# Mutating a minibinder against a DUF309 protein

The target is a DUF309 domain-containing protein from Allobacillus.

Target sequence: MYPKQFLEYLYEFHYTRDYFECHEVLEDFWKNKTEMKRDSVWTGLIQLAVSLYHYRRGNMVGAKKLIDRCNEKLMEHPDELDCLGLSNRELLTLVSDLQYNIDANVPYKSVDLPIASEKLKEKLQHFAIQKNEHTEYAYQVTDERVIHRHLKEFRNDH

Starting binder: HRRREERKELIKELKYILYKLIMFDPYDYSDSEYAEMFERAEELAERLKKSEEFREFVEELEEEAESSSSEEERREIERYVRLFKRIMRQ

Predicted starting complex, target first:
Amino acid sequence: MYPKQFLEYLYEFHYTRDYFECHEVLEDFWKNKTEMKRDSVWTGLIQLAVSLYHYRRGNMVGAKKLIDRCNEKLMEHPDELDCLGLSNRELLTLVSDLQYNIDANVPYKSVDLPIASEKLKEKLQHFAIQKNEHTEYAYQVTDERVIHRHLKEFRNDH
Amino acid sequence: HRRREERKELIKELKYILYKLIMFDPYDYSDSEYAEMFERAEELAERLKKSEEFREFVEELEEEAESSSSEEERREIERYVRLFKRIMRQ
Repeated sequence: MYPKQFLEYLYEFHYTRDYFECHEVLEDFWKNKTEMKRDSVWTGLIQLAVSLYHYRRGNMVGAKKLIDRCNEKLMEHPDELDCLGLSNRELLTLVSDLQYNIDANVPYKSVDLPIASEKLKEKLQHFAIQKNEHTEYAYQVTDERVIHRHLKEFRNDH
Repeated sequence: HRRREERKELIKELKYILYKLIMFDPYDYSDSEYAEMFERAEELAERLKKSEEFREFVEELEEEAESSSSEEERREIERYVRLFKRIMRQ
């Protein structure tokens, strides 16, 4: 059984590329539904989204700090990643590739999380259909409100 | 025990503020947003400085720093541990 907030994280990560929303949803889950352990699979996944948020905006220093912290947390929780229906090996490879690309100043490109569980893939597709807003993975985002969501003029106060 | 419940809620708020201060790159928050979060964290620490709950929280932070695999994150946690220990000694 997957937490609804993890499904929402995966939806925003892939269908909208709204990484700020990814962080908001999973942070709220972490605060309210867990023991708020700073070293956890949840905080690692949050840091992944925040790193990509910075990467897309061109803040390479911030992107690097967070992807390194993400790597350290995810390396310590491989069984939990597998239990969530992700491929821990492929995810750690993806994170390592991101670390290298950020260091080399490679331009941002969207990435897809390695979902290993067919059941999770089906639940995610169903979740996206129920939303009836986006039915395929997004690869480009040009909406300034999504790209710069952290700025006060682009925040919704909810 | 009502006062204990209040202190636990304040500790939870302090944990949230430290999560934001440590987990996000400082460059993403405006200077005023950082100042507000830091001032609130100091205020909570001052209110809680004599409490057992705060002492336990600082001990937990210290243990977290020792087990952290992120050197930069460990240094940031250690900064707050030093600050809070100084506040407890006042």

Nothing here is measured in a laboratory: the structures are computed, and each effect is judged from a prediction of the interface.

## Mutant 1

Q: The binder's Phe24, in helix 1, rests on target His23 and Val50, while its Glu72, in helix 4, pairs with target Lys65 and Arg69. What follows from Phe24 to Tyr plus Glu72 to Asp?

A: Predicted binding is essentially unchanged, and the starting design remains the current lead. Tyr24 finds no lasting contact, and Asp72 keeps only the Arg69 salt bridge, so the lost contacts seem dispensable at this stage.

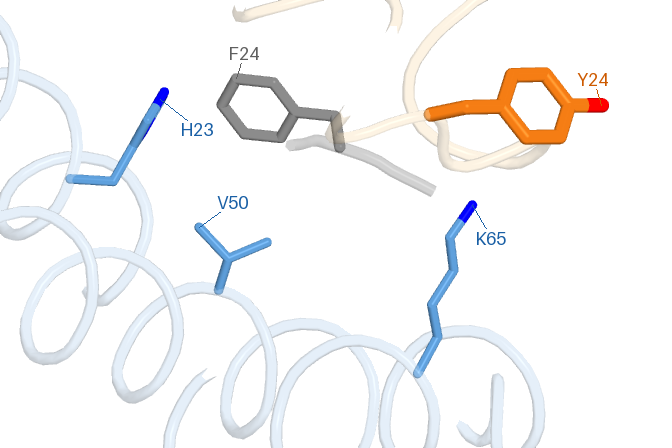
Phe24 to Tyr near target His23, Val50 and Lys65, with the old side chain gray, the new one orange and target residues blue. Only one of the repeated predictions is pictured each time, with dashes for its possible hydrogen bonds; the text goes by what most predictions agree on, which may be fewer bonds.

## Mutant 2

Q: Binder Tyr16, in helix 1, lies against target Lys31 and Met36, and Glu64, in helix 3, forms a salt bridge with target Arg38. How does Tyr16 to Trp with Glu64 to Asn fare?

A: Computed binding goes down, and both are dropped. No reliable pose emerges. The larger ring may fit poorly, or Arg38 may miss its negative partner.

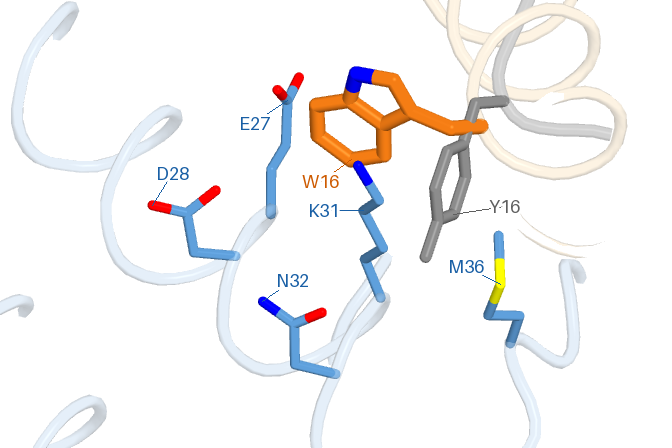
Tyr16 to Trp beside target Glu27, Lys31 and Met36.

## Mutant 3

Q: Tyr19, in the binder's helix 1, touches target Glu27 and Trp30. Glu73, in helix 4, leans on target Arg69 and pairs with target Lys73. What about Tyr19 to Arg and Glu73 to Asp?

A: This mutant is expected to be a weaker binder and is set aside. Its placement is too uncertain to read contacts from, though losing the aromatic ring or shortening the acid could each be responsible.

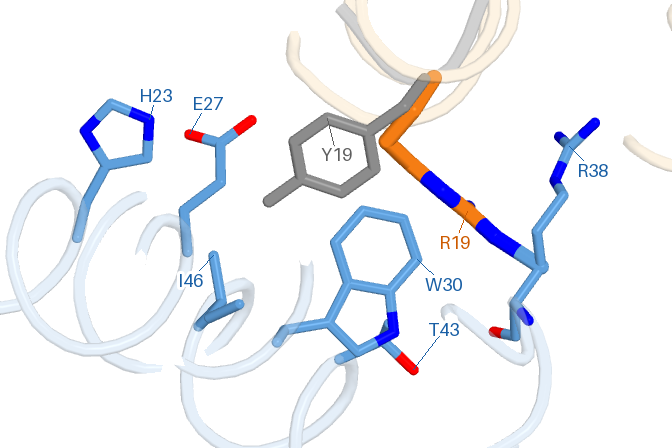
Tyr19 to Arg near target Glu27, Trp30 and Arg38.

## Mutant 4

Q: Binder Lys49 sits in a loop, with no persistent target contact. What does Lys49 to Pro do?

A: The modelled interface improves, making this the current lead. Pro49 makes no lasting contact either. Elsewhere, binder Tyr19 trades target Glu27 for Arg38, Met23 swaps packing on target Gln47 for a backbone hydrogen bond, and Lys12 leaves target Met36. Proline may stiffen the loop, but the contacts do not explain the gain.

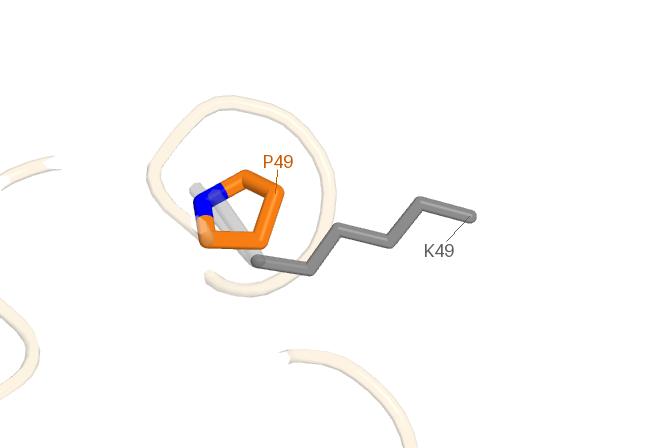
Lys49 to Pro, with no target residue near enough to draw.

## Mutant 5

Q: In another binder loop, Ser68 grazes target Arg38 and Ser69 brushes target Glu72. What comes of Ser68 to Arg with Ser69 to Val?

A: Predicted binding is sharply reduced, with no dependable pose, and neither mutation is kept. A positive charge near Arg38 could be repelled, or a branched valine could strain the loop.

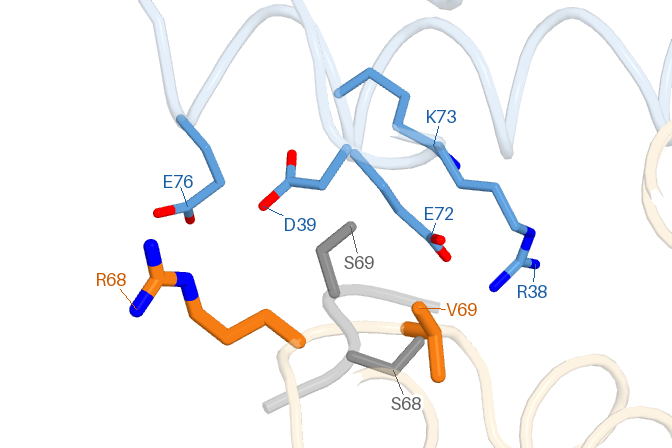
Ser68 to Arg and Ser69 to Val near target Arg38, Glu72 and Lys73.

## Mutant 6

Q: Ser70, in the same binder loop, only skims target Arg69 and Glu72. How does Ser70 to Asp turn out?

A: The mutant is predicted to bind more weakly, so serine stays. Asp70 does form a salt bridge with Arg69, and binder Glu73 reaches target Arg38, but binder Tyr16 loses target Trp30. The new ion pair may come at the expense of packing elsewhere.

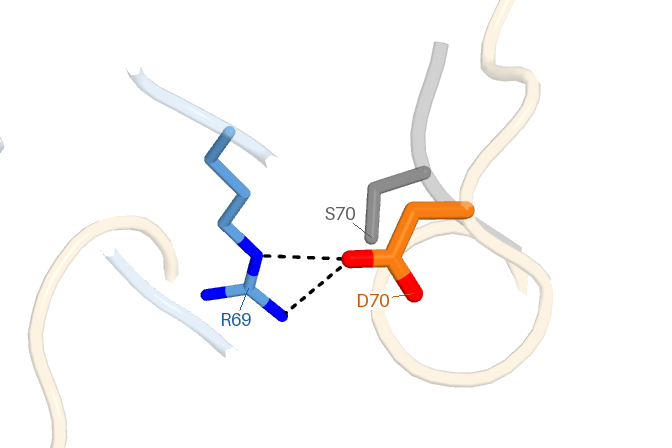
Ser70 to Asp beside target Arg69, with the old binder laid onto the new pose.

## Mutant 7

Q: In the current lead, binder Tyr16 lies against target Glu27, Trp30, Lys31 and Met36. What happens with Tyr16 to Phe?

A: Computed binding holds level, and the lead keeps its tyrosine. Phe16 touches the same residues, suggesting that the ring does the work and the hydroxyl adds little.

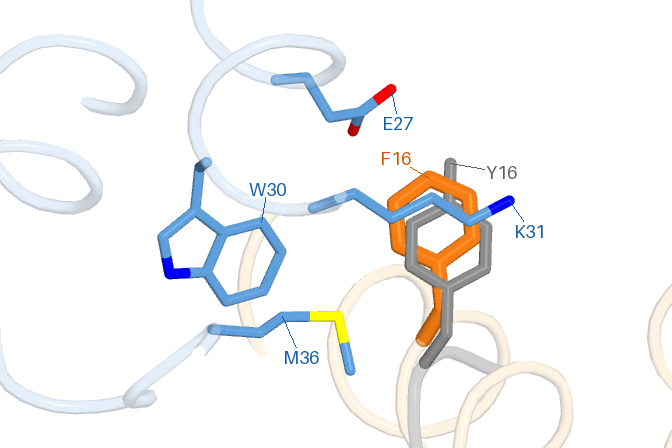
Tyr16 to Phe among target Glu27, Trp30, Lys31 and Met36.

## Mutant 8

Q: In the loop after the binder's helix 1, Pro26 rests on target Leu66, and Tyr27 lightly touches target His54, Asn59 and Gly62. Where do Pro26 to Asp and Tyr27 to Val take us?

A: Computed binding goes up, and both enter the current lead. Asp26 lies against target His54, and Val27 settles on target Phe20, His23 and Val50. Binder Lys20 gains a salt bridge with target Glu27, while Met23 loses its backbone bond to target Gln47. The loop probably covers a largely nonpolar patch better, though the credit cannot be divided.

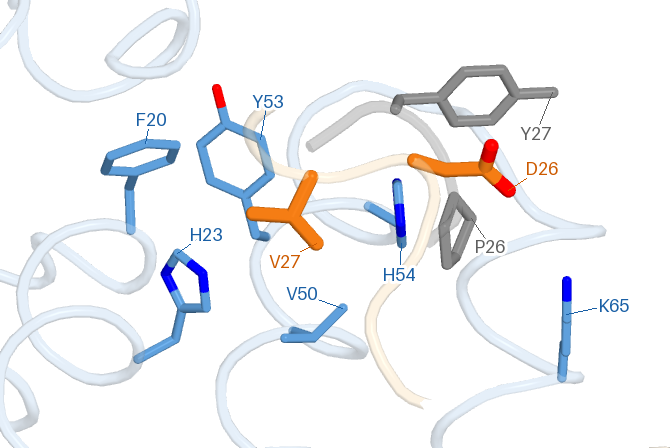
Tyr27 to Val and Pro26 to Asp near target Phe20, His23, Val50 and His54, with the old binder laid onto the new pose.

## Mutant 9

Q: Binder Phe24 now contacts target Glu27, Trp30, Thr43, Ile46 and Gln47, and Val27 covers target Phe20, His23 and Val50. What is the effect of Phe24 to Arg with Val27 to Leu?

A: Predicted binding is about the same, so neither is adopted. The pose shifts: Arg24 makes a backbone hydrogen bond with target Lys65, and Leu27 adds target Tyr53 to valine's partners. Binder Tyr16 and Met23 lose target Trp30, while Lys12 gains target Lys31 and Met36. Gains and losses perhaps cancel.

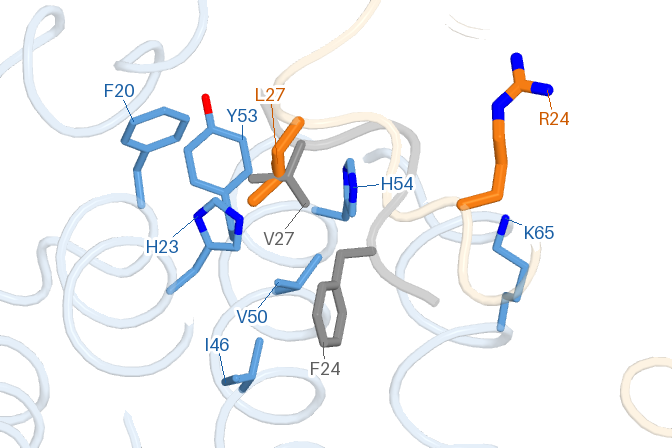
Val27 to Leu and Phe24 to Arg near target Phe20, Val50, Tyr53 and Lys65.

## Mutant 10

Q: Lys15, in the binder's helix 1, touches target Met36, and the loop's Asp26 touches target His54. What should we expect from Lys15 to Glu and Asp26 to Glu?

A: The modelled interface deteriorates badly, and both are discarded. Glu15 keeps Met36 and gains a salt bridge with target Arg38, but Glu26 has no stable partner. Binder Lys20, Met23 and Val27 lose target Glu27, Trp30 and His23, respectively. Either mutation might be pulling the binder out of position.

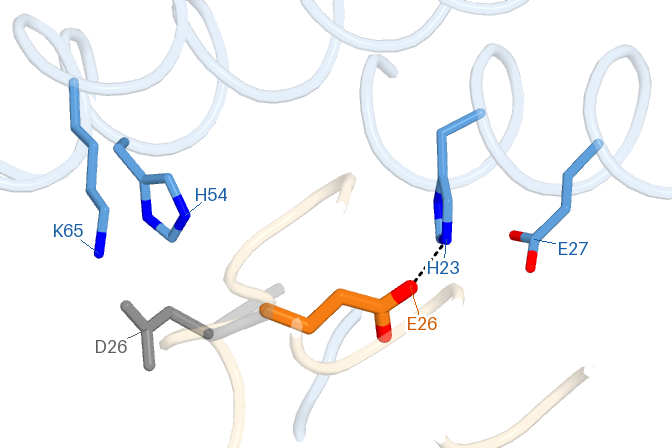
Asp26 to Glu near target His23, His54 and Lys65.

## Mutant 11

Q: Met23, in the binder's helix 1, nestles against target Trp30, Arg38 and Thr43, with a backbone hydrogen bond to target Arg69. Loop residue Ser69 grazes target Glu72 and Glu76. What do Met23 to His and Ser69 to Asn bring?

A: A much weaker binder is expected, with no trustworthy pose, and the lead stands. A polar ring may suit methionine's site poorly. However, both mutants that replace Ser69 fare badly, so that position is also suspect.

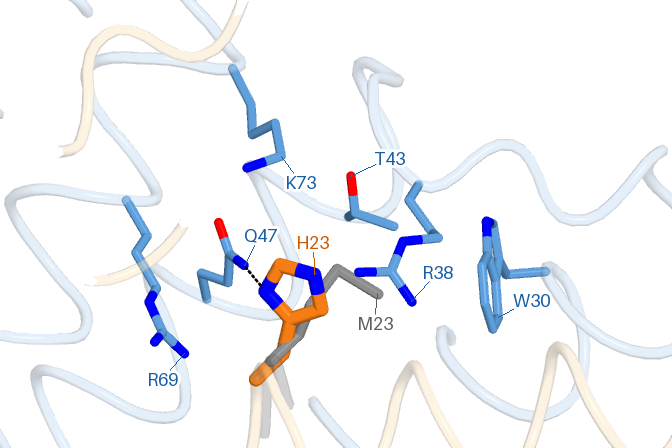
Met23 to His among target Trp30, Arg38 and Thr43.

## Mutant 12

Q: Glu33, in the binder's helix 2, touches target Lys152 and forms a salt bridge with target Arg155. What does the charge reversal Glu33 to Arg do?

A: Predicted binding hardly moves, and Glu33 is retained. Arg33 sits near the like charge of Arg155, and binder Val27 loses target Phe20 and His23. The salt bridge apparently contributes little, perhaps because Arg155 lies in a loop near the target's end.

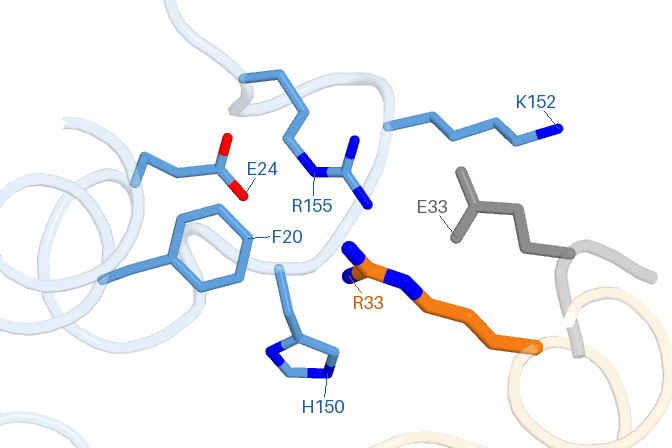
Glu33 to Arg near target Lys152 and Arg155.

## Mutant 13

Q: The binder's Glu64 pairs with target Arg38, and its Glu72 with target Arg69. How do Glu64 to Asp and Glu72 to Asp perform together?

A: The mutant is predicted to bind more tightly and becomes the current lead. Both salt bridges survive, and Asp64 also packs against Arg38, although Asp72 approaches the target's own Glu72 and binder Phe24 loses target Thr43. Shorter acids may hold these arginines with less freedom to move. Asp72 brought no gain alongside Tyr24, but neither aspartate is tested alone.

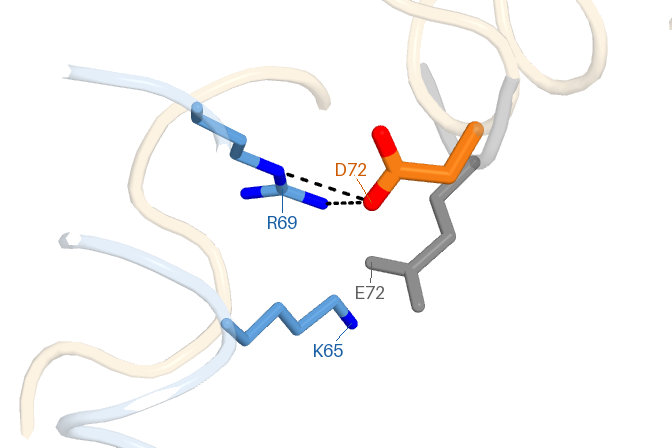
Glu72 to Asp beside target Lys65 and Arg69.

## Mutant 14

Q: Binder Met23 sits against target Trp30, Arg38 and Thr43, while Asp28, in the following loop, pairs with target Arg57 and touches target His150. What results from Met23 to Asn and Asp28 to Asn?

A: Computed binding goes down steeply, and neither carries forward. Asn23 hydrogen bonds to Arg38 and keeps the backbone bonds to target Gln47 and Arg69, but loses Trp30 and Thr43. Asn28 turns to target Phe20, His23 and Arg155. New hydrogen bonds may not repay the lost nonpolar packing, though removing Asp28's charge could contribute.

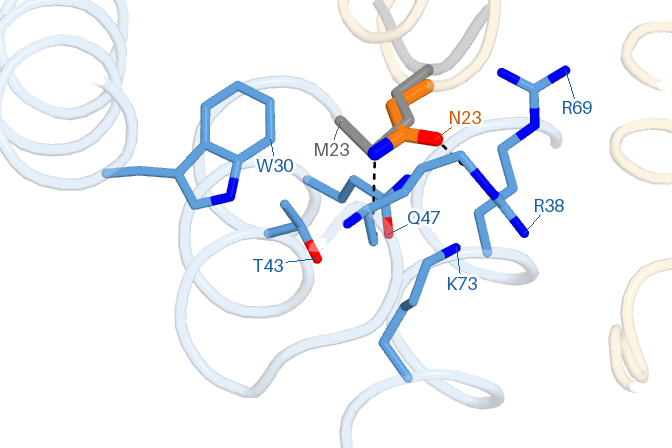
Met23 to Asn among target Trp30, Arg38, Thr43 and Gln47.

## Mutant 15

Q: Binder Tyr16 now hydrogen bonds to target Glu27 as well as packing there, and Asp28 still meets target Arg57 and His150. What do we get from Tyr16 to Phe with Asp28 to Met?

A: Predicted binding is improved, and the current lead takes both. Phe16 keeps the ring's packing, while Met28 occupies target Phe20, His23 and Val50. Binder Val27 moves from Val50 toward target Gly62, Phe24 gains target Val50 and Leu66, and the Lys20 salt bridge is lost. Since Phe16 alone was neutral in an earlier lead, Met28 is the likelier cause, its flexible nonpolar chain suiting this patch.

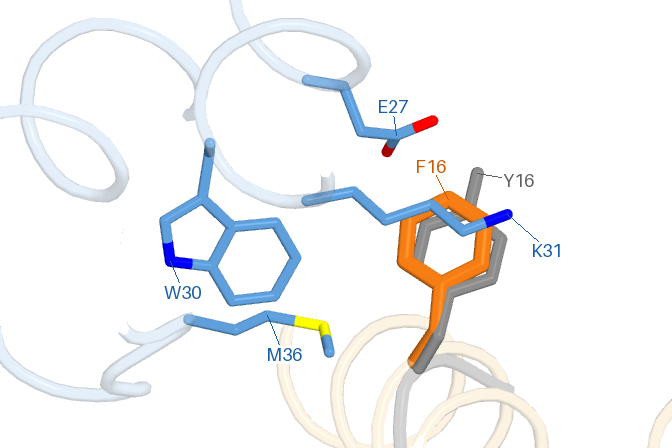
Tyr16 to Phe against target Glu27, Trp30, Lys31 and Met36.

## Mutant 16

Q: Binder Met23 still rests on target Trp30, Arg38 and Thr43, with backbone bonds to target Gln47 and Arg69. What about Met23 to Leu?

A: The modelled interface is about as good as before, and methionine stays. Leu23 reproduces all these contacts, and binder Phe24 picks up target His23. The site seems to accept another nonpolar chain of similar size.

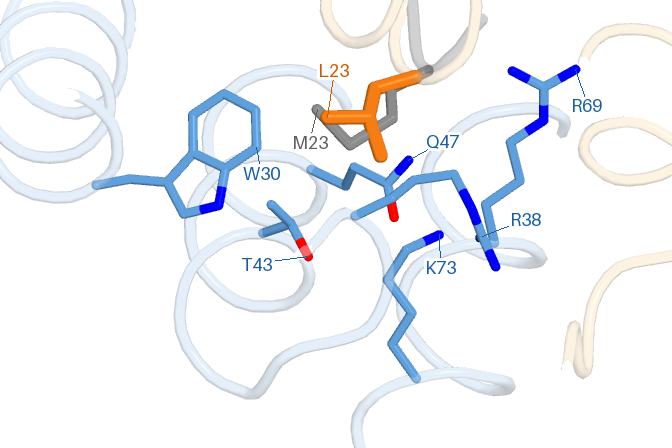
Met23 to Leu among target Trp30, Arg38 and Thr43.

## Mutant 17

Q: Next to Met23 and its partners, binder Phe24 spans target Ile46, Gln47, Val50 and Leu66. How does Met23 to Leu fare with Phe24 to Ile?

A: Predicted binding is reduced, and the pair is left behind. Ile24 reaches only Val50, Leu23 loses the backbone bond to target Arg69, and binder Asp25 loses its salt bridge there. Leu23 alone was neutral, which points to Ile24. Tyr and Arg were tolerated at 24 in earlier pairings, so isoleucine may lack the reach this arrangement needs.

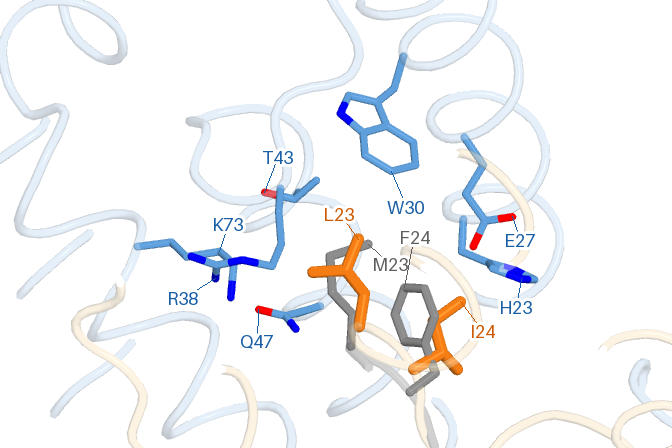
Met23 to Leu and Phe24 to Ile near target His23, Trp30, Thr43 and Gln47.

## What the target wants

The best design is mutant 15, expected to be a far stronger binder than the start, with a confidently modelled interface. It carries Phe16, Asp26, Val27, Met28, Pro49, Asp64 and Asp72.

Final binder: HRRREERKELIKELKFILYKLIMFDDVMYSDSEYAEMFERAEELAERLPKSEEFREFVEELEEDAESSSSEDERREIERYVRLFKRIMRQ

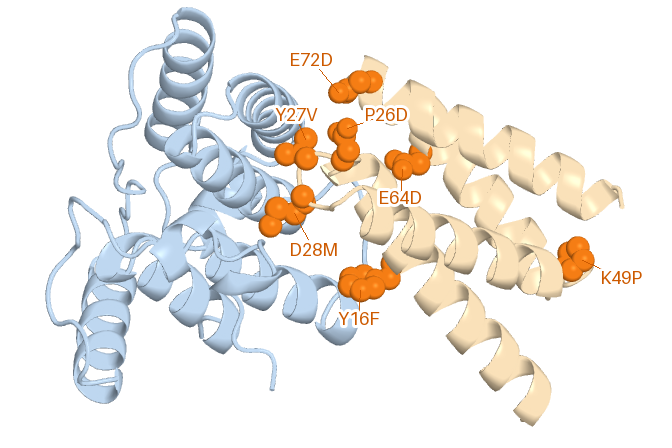
The final complex, with the target pale blue, the binder pale orange and side chains that differ from the start as orange spheres.

The predictions favor a largely nonpolar face on the binder's helix 1 and the following loop. That means Phe or Tyr at 16 and Tyr at 19 beside target Trp30, Met or Leu at 23 against target Trp30 and Thr43, and Phe at 24 over target Ile46, Val50 and Leu66. In the loop, Val27 lies by target His54 and Leu66, and Met28 covers target Phe20, His23 and Val50.

Around this face, the predictions favor acids at binder positions 25, 26, 64, 72 and 73, facing target Arg38, Lys65, Arg69 and Lys73. Proline at 49 helps without direct contact, while the charge at 33 matters little.

They disfavor Asp at binder position 70 and, in the final arrangement, Ile at 24. Polar residues at 23, replacements for Ser69, and the pairs Trp16 with Asn64, Arg19 with Asp73, and Glu15 with Glu26 also look best avoided, although these appear only in double mutants, where blame cannot be assigned.